# Nanobody edits against a primase/polymerase domain: an interface notebook

The target was the DNA primase/polymerase bifunctional N-terminal domain-containing protein from Actinomycetota, and the binder was a nanobody, a single antibody domain. The structures and the effects of every edit were computed, the latter from interface scores; nothing here was measured, and whether any of these designs really binds is unknown.

Target sequence: MMMLTRLLDGLRLARLRQSAVRYAEHGWDVVPGAVRCGDRFRCVAQCPTVACHPDWLGWEQTSTRDPDWVAALWAFRQRAILLATGRAFDVLEVPAFLGAGAERGALRGPVAVTGVGRWMFLVRPAAALHRAFLDRADVVLHGPGSWIPAPPTLTLEGRVRWLVDPEEVHWRLPDAQAVQAKLAAALPPSPERRPRPQPRIA

Starting binder sequence: EVQLVESGGGLVQTGGSLRLSCTASGSISSFDTMGWYRQVPGTQYELVAGIFSSGKAVYEDSVKGRFTISRDNAKNTLYLQMNSLKPEDTGMYYCAGDNSALLTVSWGQGTQVTVSS

A model of the two together, with the target as the first chain:
């Protein structure tokens, strides 16, 4: 075992533990995730899921806000940090162009970015998906029964990171409808409202 | 590097008791957290109990009230007293210690606990 590899693993474990404990201390519902083993994640159930996922099939029951239990869970293994949605917050997950197009100054909550560049807006719960997004497959509202990977979890697609760290906003969560209204305003105009050229028949 | 060796496992009937020991080759006072994990073959490790250097202990819900973790720094030994054992407690039990100052984790090689009906 290379000495550099052991040092890097130790640093990654310490960062995961510190972050997971911080989330629990602020009343977020922390879920222990599967452990990355090479090119896949492995869980207690040994399910066929390759990507980042919960460690246990009954993951809702493993959800916790106890910082001491979280510290023990992350003392020895580099588990993915997952956050259950629907109680402390809901999450609006959007493509990068939509996140980047919104007015950031009016959005006063934590924002994380996935390894593939999707933006995750943490918002107060009881959100319903805004009408503008109902027919879009690329906008997802995570509420009860769902979860997100949390920084600094390393997924197969890359590291989850904070764009707006919860500390920067004093762990405050904005109104879900206000955030969705700003995101909806960033959508391009509907092409159905403009005349289209008729295709030429060969 | 501190080595950890588990002992005290065995075959026991439902309702019985076992006491697991984890003896270190060096001082355990440098571990910030020590813990017991268990694994049913073919699964990942589950945290059963942890104990901090302060002496505060934490437990997985299914073992609360039945299991007690303790550490004896003078003997460099971690213990798990397991009472009211159930068949679902069957597994390989591992001891672990986290030295956060050295950024290292030590694991034992495990001791088998089998609880028969």
């Amino acid at each position: 075992m290379m000495m550099l590899t052991r040092l890097l693993d130790g640093l990654r474990l310490a960062r995961l533990r510190q972050s997971a404990v911080r989330y629990a201390e602020h009343g977020w519902d922390v879920v222990p995730g599967a452990v990355r083993c090479g090119d896949r994640f492995r869980c207690v159930a040994q399910c066929p899921t390759v990507a980042c996922h919960p460690d246990w099939l009954g993951w809702e029951q493993t959800s916790t806000r106890d910082p001491d239990w979280v510290a023990a869970l992350w003392a020895f293994r580099q588990r993915a940090i997952l956050l259950a949605t629907g109680r402390a917050f809901d999450v609006l997950e959007v493509p990068a162009f939509l996140g980047a197009g919104a007015e950031r100054g009016a959005l006063r909550g934590p924002v994380a970015v996935t390894g593939v560049g999707r933006w995750m807006f943490l918002v107060r719960p009881a959100a319903a998906l805004h009408r503008a997004f109902l027919d879009r497959a690329d906008v997802v509202l995570h509420g009860p029964g769902s979860w997100i990977p949390a920084p600094p979890t390393l997924t197969l697609e890359g590291r989850v990171r904070w764009l707006v760290d919860p500390e920067e906003v004093h762990w405050r969560l904005p109104d879900a409808q206000a955030v969705q209204a700003k995101l909806a305003a960033a959508l391009p105009p509907s092409p159905e409202r403009r005349p289209r050229p008729q295709p030429r028949i060969a | 590097e501190v080595q950890l060796v588990e002992s005290g496992g065995g075959l026991v009937q439902t309702g019985g008791s076992l006491r697991l020991s984890c003896t270190a080759s060096g001082s355990i006072s440098s571990f910030d957290t020590m813990g017991w994990y268990r694994q049913v073959p073919g699964t990942q490790y589950e945290l059963v109990a942890g104990i901090f250097s302060s002496g505060k202990a934490v437990y997985e819900d299914s073992v609360k009230g039945r299991f007690t973790i303790s550490r004896d720094n003078a003997k460099n030994t971690l213990y798990l007293q397991m009472n009211s054992l159930k068949p679902e407690d069957t597994g390989m039990y591992y001891c672990a210690g986290d030295n956060s100052a050295l950024l290292t984790v030590s694991w034992g090689q495990g001791t088998q606990v089998t609880v028969s009906s």

Numbering ran sequentially along each chain, not by an antibody scheme.

The site posed a mixed chemical problem. Target helices offered greasy side chains (Leu7, Leu11, Leu13, Trp69, Leu73) and small alanines, and a neighbouring loop added Phe76. Charges were set among them: Arg17 and Arg77 on one hand, Asp68 on the other. A binder had to cover the hydrophobic surface without leaving those charges badly matched.

In the starting model, binder Thr33, Ala96, Val105 and Trp107 gathered around target Phe76. Binder Leu47 lay against Trp69, Ala72 and Leu73, while Lys56 formed a salt bridge with Asp68 and Asp98 formed one with Arg17. Each variant below carried its edits on the running best, which at first was this starting design.

## S100Y

Ser100, in the binder's CDR3 loop, only grazed target Arg17. The edit replaced a small polar side chain with a large aromatic one. Scoring of S100Y against the target placed it far below the running best in predicted affinity, so Ser100 was kept. Tyr100 did lie against Arg17 in the model, so that added contact evidently did not pay for itself; the bulk of the ring may have cost more than it brought.

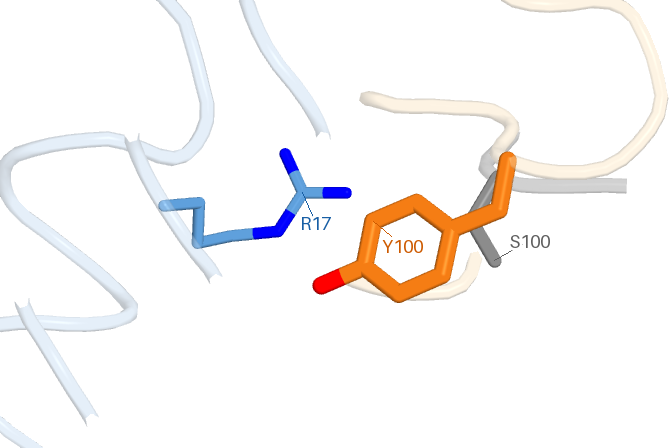
S100Y on the binder, with the old side chain in gray, the new one in orange and target Arg17 in blue. Only one of the repeated predictions is pictured each time, with dashes for its possible hydrogen bonds; a bond that most other predictions lack is treated as absent in the text.

## D98Y with L103V

Both edits fell in CDR3. Asp98 held a salt bridge with target Arg17 and touched Phe76; Leu103 reached Leu7, Gly10 and Leu11. When D98Y and L103V were introduced together, the modelled complex with the target was tighter, and this pair became the running best. Tyr98 now covered Leu13, Arg17, Ala75 and Phe76, while Val103 kept Gly10 and Leu11 but not Leu7. Binder Asp32 gained a salt bridge with Arg17. A likely reason is that Tyr98 added aromatic surface while Asp32 still answered the arginine's charge, though the pair alone could not divide the credit.

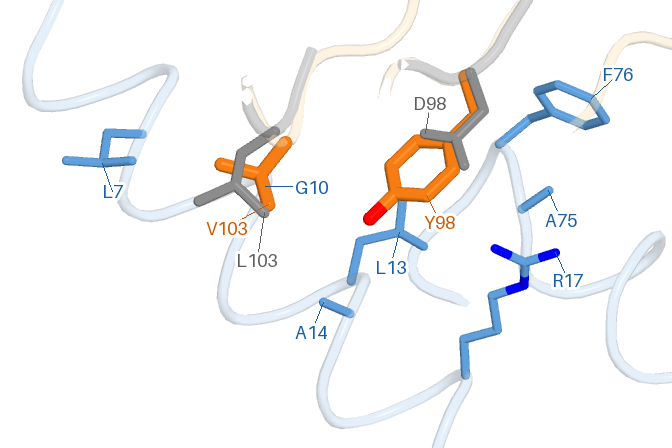
D98Y and L103V on the binder, near target residues including Leu7, Leu13, Arg17 and Phe76.

## G35W

Gly35, in CDR1, made only slight contact with target Phe76. The edit put the largest natural side chain where there had been none. The binder with G35W was predicted to bind the target far less avidly than the running best, and Gly35 stayed. The model gave no reliable placement for the variant, so its contacts could not be read. Crowding by the indole is a plausible cause.

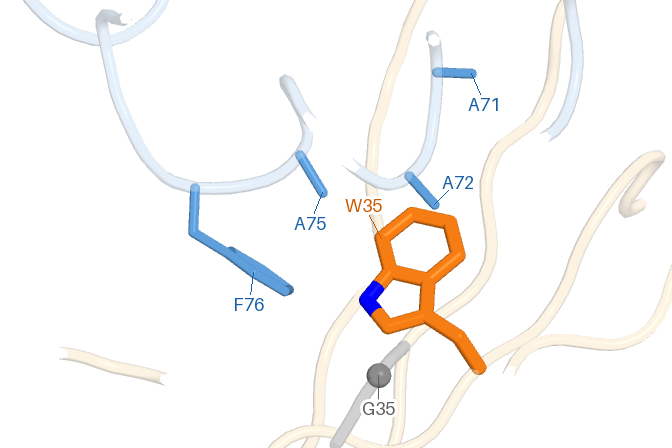
G35W on the binder, near target Ala71, Ala72, Ala75 and Phe76.

## T104F

Thr104, in CDR3, had no lasting contact with the target. The edit exchanged a modest polar side chain for a large hydrophobic one. In comparison to the running best, the binder carrying T104F showed a large predicted loss of affinity for the target, and Thr104 was retained. The variant's placement was uncertain, and the old residue's lack of contacts left the loss unexplained.

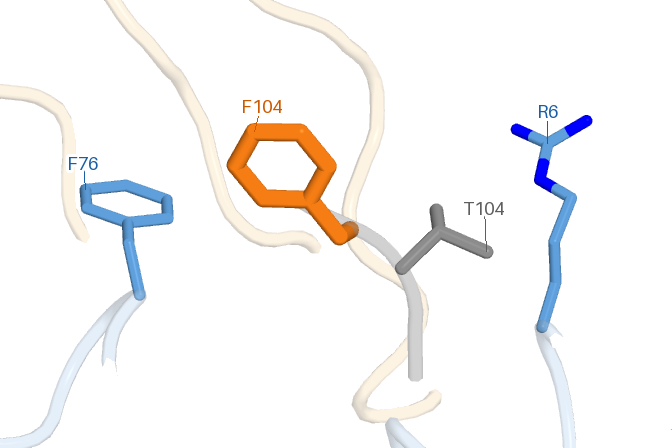
T104F on the binder, near target Arg6 and Phe76.

## V105F

Val105, also in CDR3, rested against target Phe76. The edit kept the position hydrophobic but made it larger and aromatic. With V105F in this binder, predicted binding to the target went down sharply; Val105 remained. No dependable pose emerged to show what Phe105 touched. Since both residues are hydrophobic, size is the likelier problem.

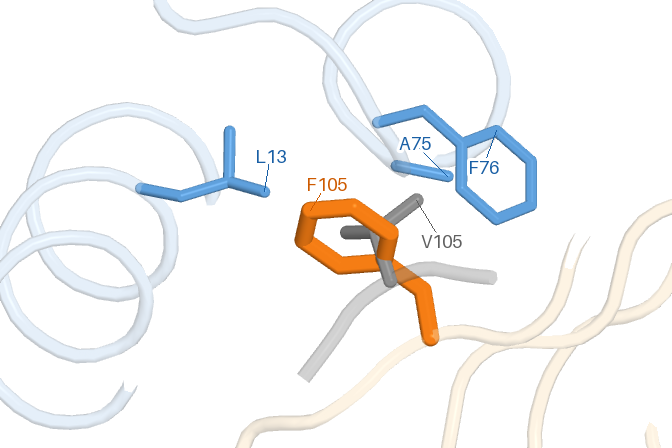
V105F on the binder, near target Leu13, Ala75 and Phe76.

## F52K with L102Y

Phe52, in CDR2, lay over target Asp68 and Ala71. Leu102, in CDR3, had no steady target contact. Scoring of F52K with L102Y against the target placed the variant far below the running best in predicted affinity, and neither edit was carried forward. Its pose was too uncertain to reveal new contacts. Lysine could in principle attract Asp68, but it would give up the aromatic surface over Ala71; the two edits' shares could not be separated.

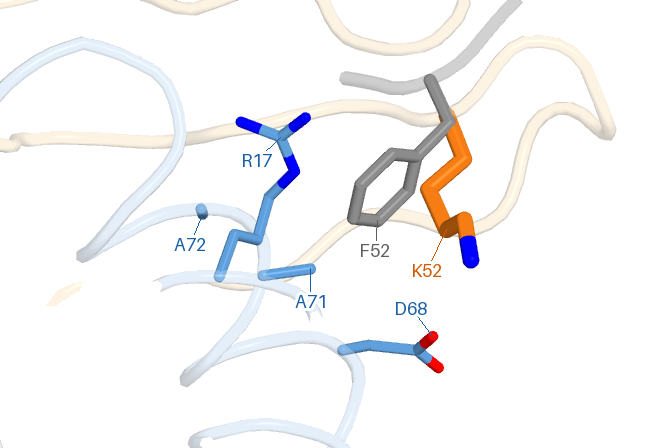
F52K on the binder, near target Arg17, Asp68, Ala71 and Ala72.

## F52I with Y59K

Phe52 was edited again, this time to a smaller hydrophobic residue. Its partner edit changed Tyr59, another CDR2 residue, which just brushed target Trp69. When F52I and Y59K were introduced, the modelled complex with the target was much weaker, and both original residues were kept. Ile52 still met Asp68 but no longer Ala71, and Lys59 touched Trp69 as lightly as before. Elsewhere, binder Tyr37 gained contact with Arg77, while Tyr98 lost Leu13. Reduced hydrophobic cover is a reasonable inference, without assigning the loss to either edit.

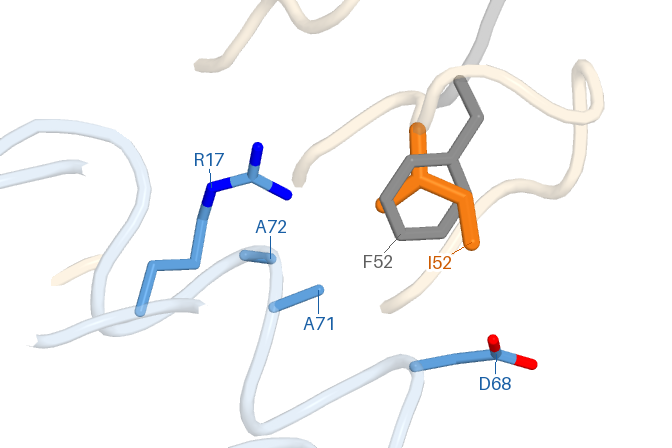
F52I on the binder, near target Arg17, Asp68, Ala71 and Ala72.

## G97E

Gly97, in CDR3, skimmed target Phe76. The edit introduced a longer, negatively charged side chain. The binder with G97E was predicted to bind the target far less avidly than the running best, so Gly97 stayed. The variant had no trustworthy placement. A side chain of this size may simply have had too little room beside Phe76.

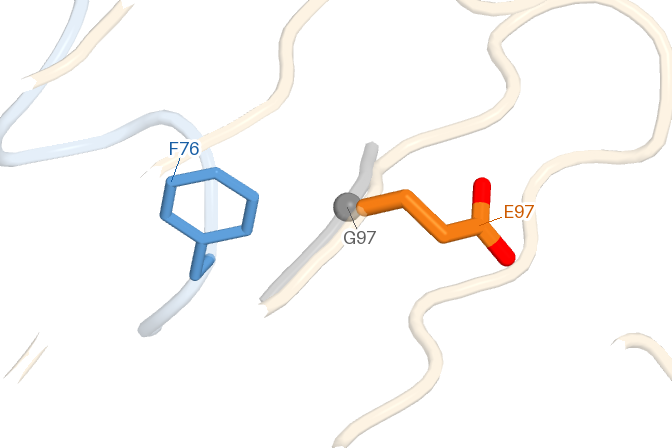
G97E on the binder, near target Phe76.

## L102F

Here Leu102 was edited alone. It had no steady contact with the target, and the edit exchanged one hydrophobic side chain for a bulkier, aromatic one. In comparison to the running best, the binder carrying L102F showed a predicted loss of affinity for the target, plain but not among the largest. Leu102 was kept. Phe102 made no steady target contact either, so the contacts did not explain the loss.

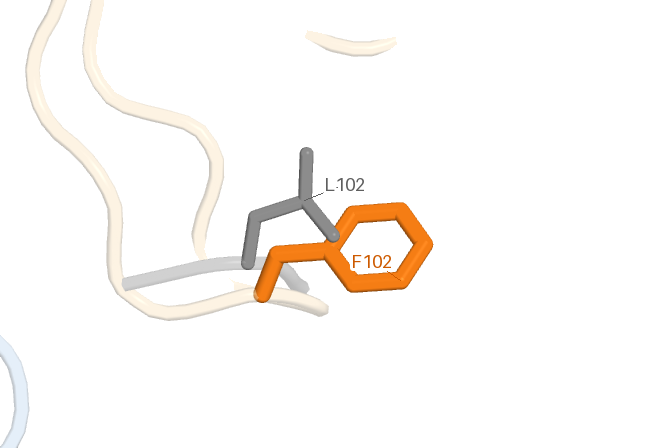
L102F on the binder, where no target residue is close enough to be drawn.

## Y98V

Tyr98 touched target Leu13, Arg17, Ala75 and Phe76. The edit kept a hydrophobic residue but removed the ring and hydroxyl. With Y98V in this binder, predicted binding to the target went down, a plain loss, and Tyr98 was retained. Val98 reached only Phe76, although a salt bridge appeared between binder Glu1 and target Arg6. The likely reason is that valine was too small to cover the surface that tyrosine had spanned.

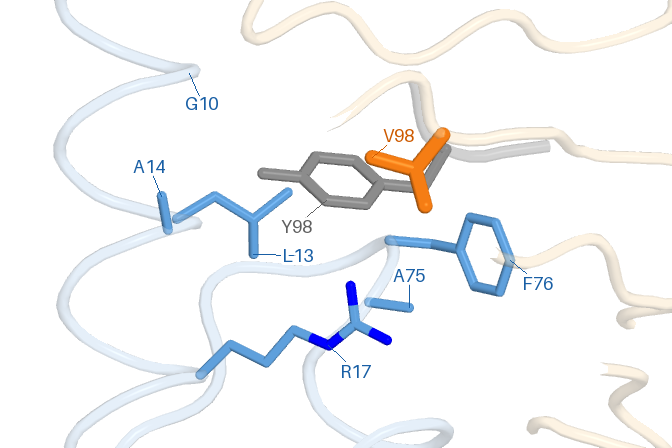
Y98V on the binder, near target residues including Leu13, Arg17, Ala75 and Phe76.

## G97W

Gly97, with its slight contact to target Phe76, was edited a second time, now to a large aromatic residue. Scoring of G97W against the target placed it far below the running best in predicted affinity, and glycine was kept again. Trp97 still made only slight contact with Phe76. Binder Glu1 paired with Arg6, Tyr37 met Arg77 and Leu47 met Phe76, but Tyr98 lost Leu13. These gains did not offset the cost. With glutamate having failed here too, bulk at this position is a plausible common problem.

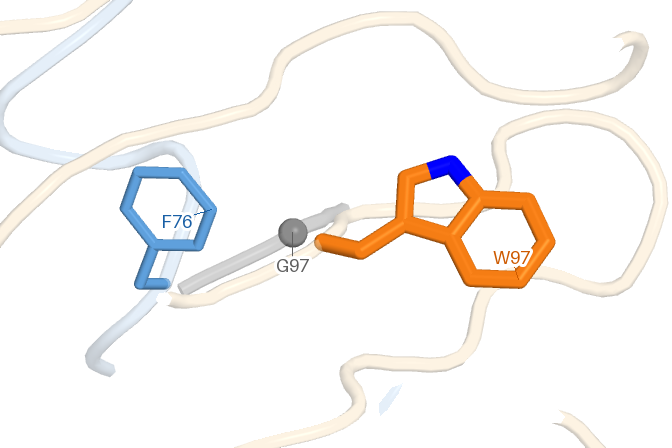
G97W on the binder, near target Phe76.

## D32G with V58R

Asp32, in CDR1, held the salt bridge with target Arg17. Val58, in CDR2, lay against Asp68 and Trp69. When D32G and V58R were introduced, the modelled complex with the target was much weaker, and neither edit was carried forward. The resulting pose was unreliable. Glycine could not replace the lost negative charge, but the variant did not show how much of the damage came from Arg58.

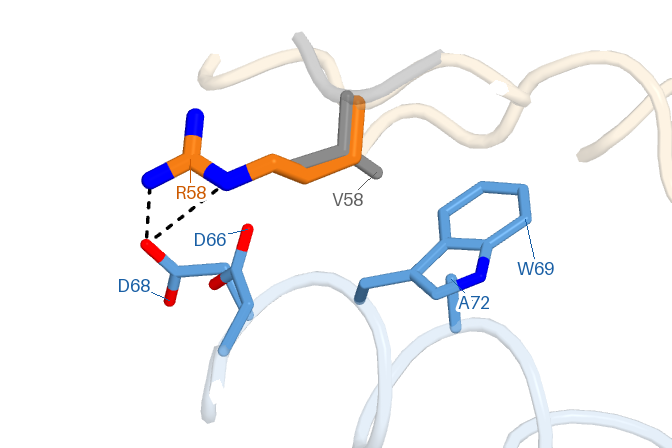
V58R on the binder, near target Asp66, Asp68, Trp69 and Ala72.

## D32P with L102G

Asp32 still paired with target Arg17, and Leu102 still lacked steady target contact. The edits put proline at the first position and glycine at the second. The binder with D32P and L102G was predicted to bind the target far less avidly than the running best; both residues were left unchanged. No secure placement was found. Loss of the charge facing Arg17 may have contributed, but the edits were not tested apart.

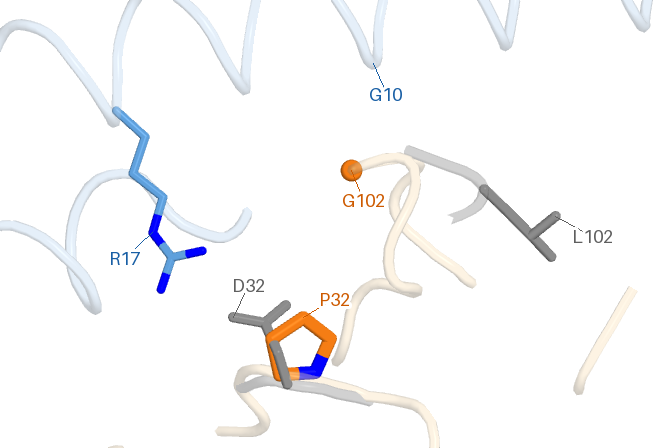
D32P and L102G on the variant, laid onto the earlier design's pose, near target Gly10 and Arg17.

## V103L

Val103 touched target Gly10 and Leu11. This edit restored the leucine of the starting design, now alongside Tyr98. In comparison to the running best, the binder carrying V103L showed a predicted gain in affinity for the target, and it became the new running best. Leu103 met the same two residues, Gly10 and Leu11. Its larger hydrophobic side chain may have filled that contact better, though the list of partners alone did not show it.

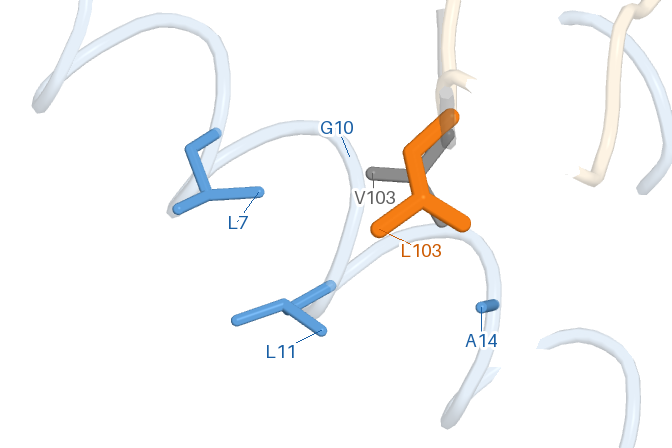
V103L on the binder, near target Leu7, Gly10, Leu11 and Ala14.

## N99D

Asn99, in CDR3, had no steady target contact. The edit was close in size but added a negative charge. With N99D in this binder, predicted binding to the target stayed about where it was, and Asn99 was kept. Asp99 made no steady contact either, which fits a side chain whose charge had little to act on at the interface.

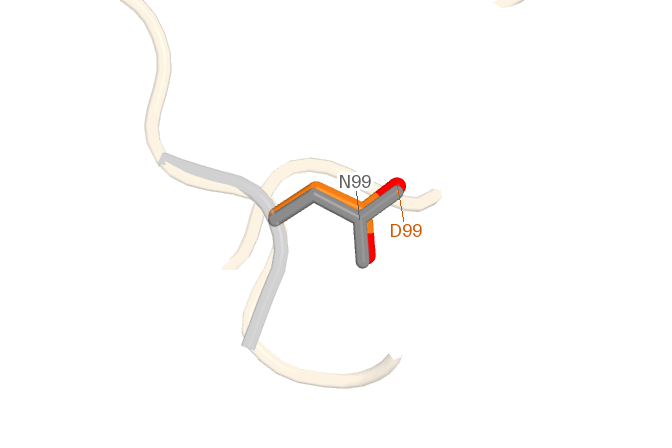
N99D on the binder, where no target residue is close enough to be drawn.

## F52P

In the running best, Phe52 covered target Asp68, Ala71 and Ala72. This time it was edited alone, to proline. Scoring of F52P against the target placed it far below the running best in predicted affinity, and phenylalanine stayed. The variant's pose was not dependable. Proline lacks the aromatic ring and restricts the backbone, and either could underlie the loss.

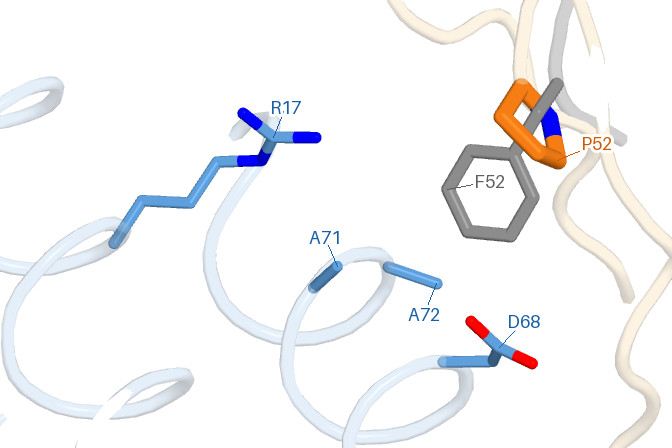
F52P on the binder, near target Arg17, Asp68, Ala71 and Ala72.

## D32Y with F52Y

Asp32 paired with target Arg17; Phe52 covered Asp68, Ala71 and Ala72. Both became tyrosine, which removed a charge at one position and added a hydroxyl to the ring at the other. When D32Y and F52Y were introduced, the modelled complex with the target was much weaker, and both edits were dropped. New contacts could not be read from the uncertain pose. Losing the acid opposite Arg17 is one likely contributor, but the effect of F52Y remained unresolved.

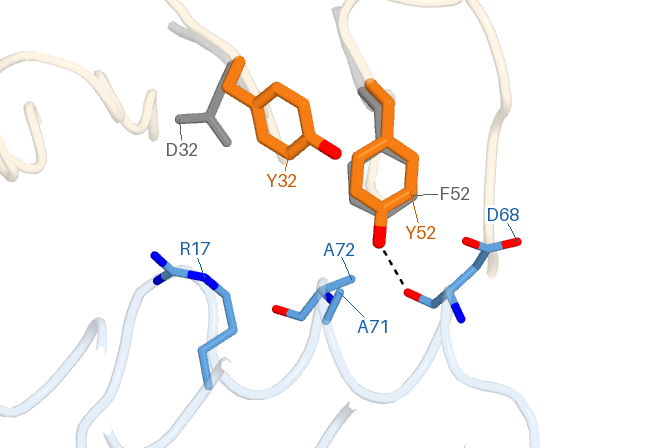
D32Y and F52Y on the binder, near target Arg17, Asp68, Ala71 and Ala72.

## T33R

Thr33, in CDR1, hydrogen-bonded to target Arg17 and lay against Ala75 and Phe76. The edit introduced a long, positively charged side chain. The binder with T33R was predicted to bind the target far less avidly than the running best, so Thr33 was retained. No reliable pose was available. An added positive charge near Arg17 would be expected to repel it, and the extra length may also have fitted poorly.

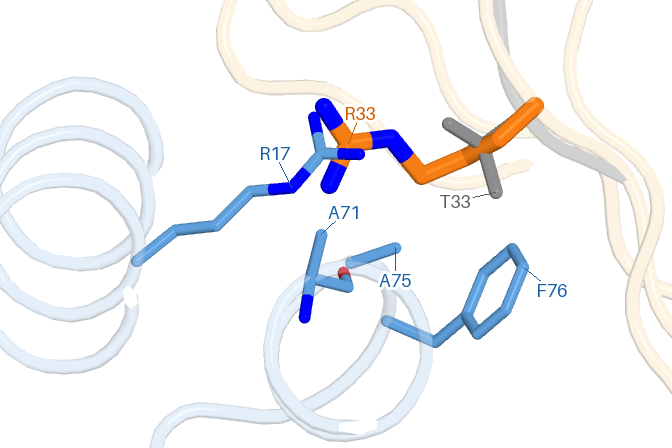
T33R on the variant, laid onto the earlier design's pose, near target Arg17, Ala71, Ala75 and Phe76.

## The final design

The best design overall was the one reached with V103L. Because that edit restored the original Leu103, the design differed from the start only by D98Y. Its predicted affinity was far above the start's, which isolates D98Y as a large predicted improvement in this background.

Final binder sequence: EVQLVESGGGLVQTGGSLRLSCTASGSISSFDTMGWYRQVPGTQYELVAGIFSSGKAVYEDSVKGRFTISRDNAKNTLYLQMNSLKPEDTGMYYCAGYNSALLTVSWGQGTQVTVSS

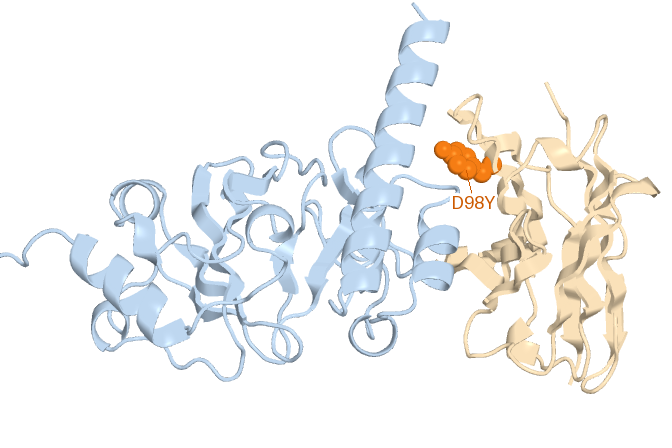
The whole final complex, with the target in pale blue, the binder in pale orange and the side chains that differ from the start as orange spheres.

## What this target wants from a binder

The predictions favor a broad aromatic side chain at binder position 98, where tyrosine spans target Leu13, Arg17, Ala75 and Phe76. Aspartate and valine both fared worse there. Beside it, leucine at 103 is favored over valine against Gly10 and Leu11.

An acid at 32 appears useful opposite Arg17, but every edit of Asp32 came with another, so its own weight is unproven. Thr33 suits the same neighbourhood: it is small and polar, and arginine was strongly disfavored. At 52, phenylalanine over Asp68 and the alanines is the safest choice. Proline alone was a large loss; lysine, isoleucine and tyrosine failed only in combinations.

The unedited contacts suggest keeping Lys56 paired with Asp68, and Leu47 against Trp69, Ala72 and Leu73, although neither was tested. Val58 also lies against Asp68 and Trp69, but its one edit was paired.

What to avoid is mostly added bulk in tight places. The predictions favor glycine at 35 and 97, serine at 100, threonine at 104 and valine at 105 over the larger residues tried. Leucine at 102 is favored over phenylalanine, even without steady target contact. Position 99 tolerated aspartate, but gained nothing from it.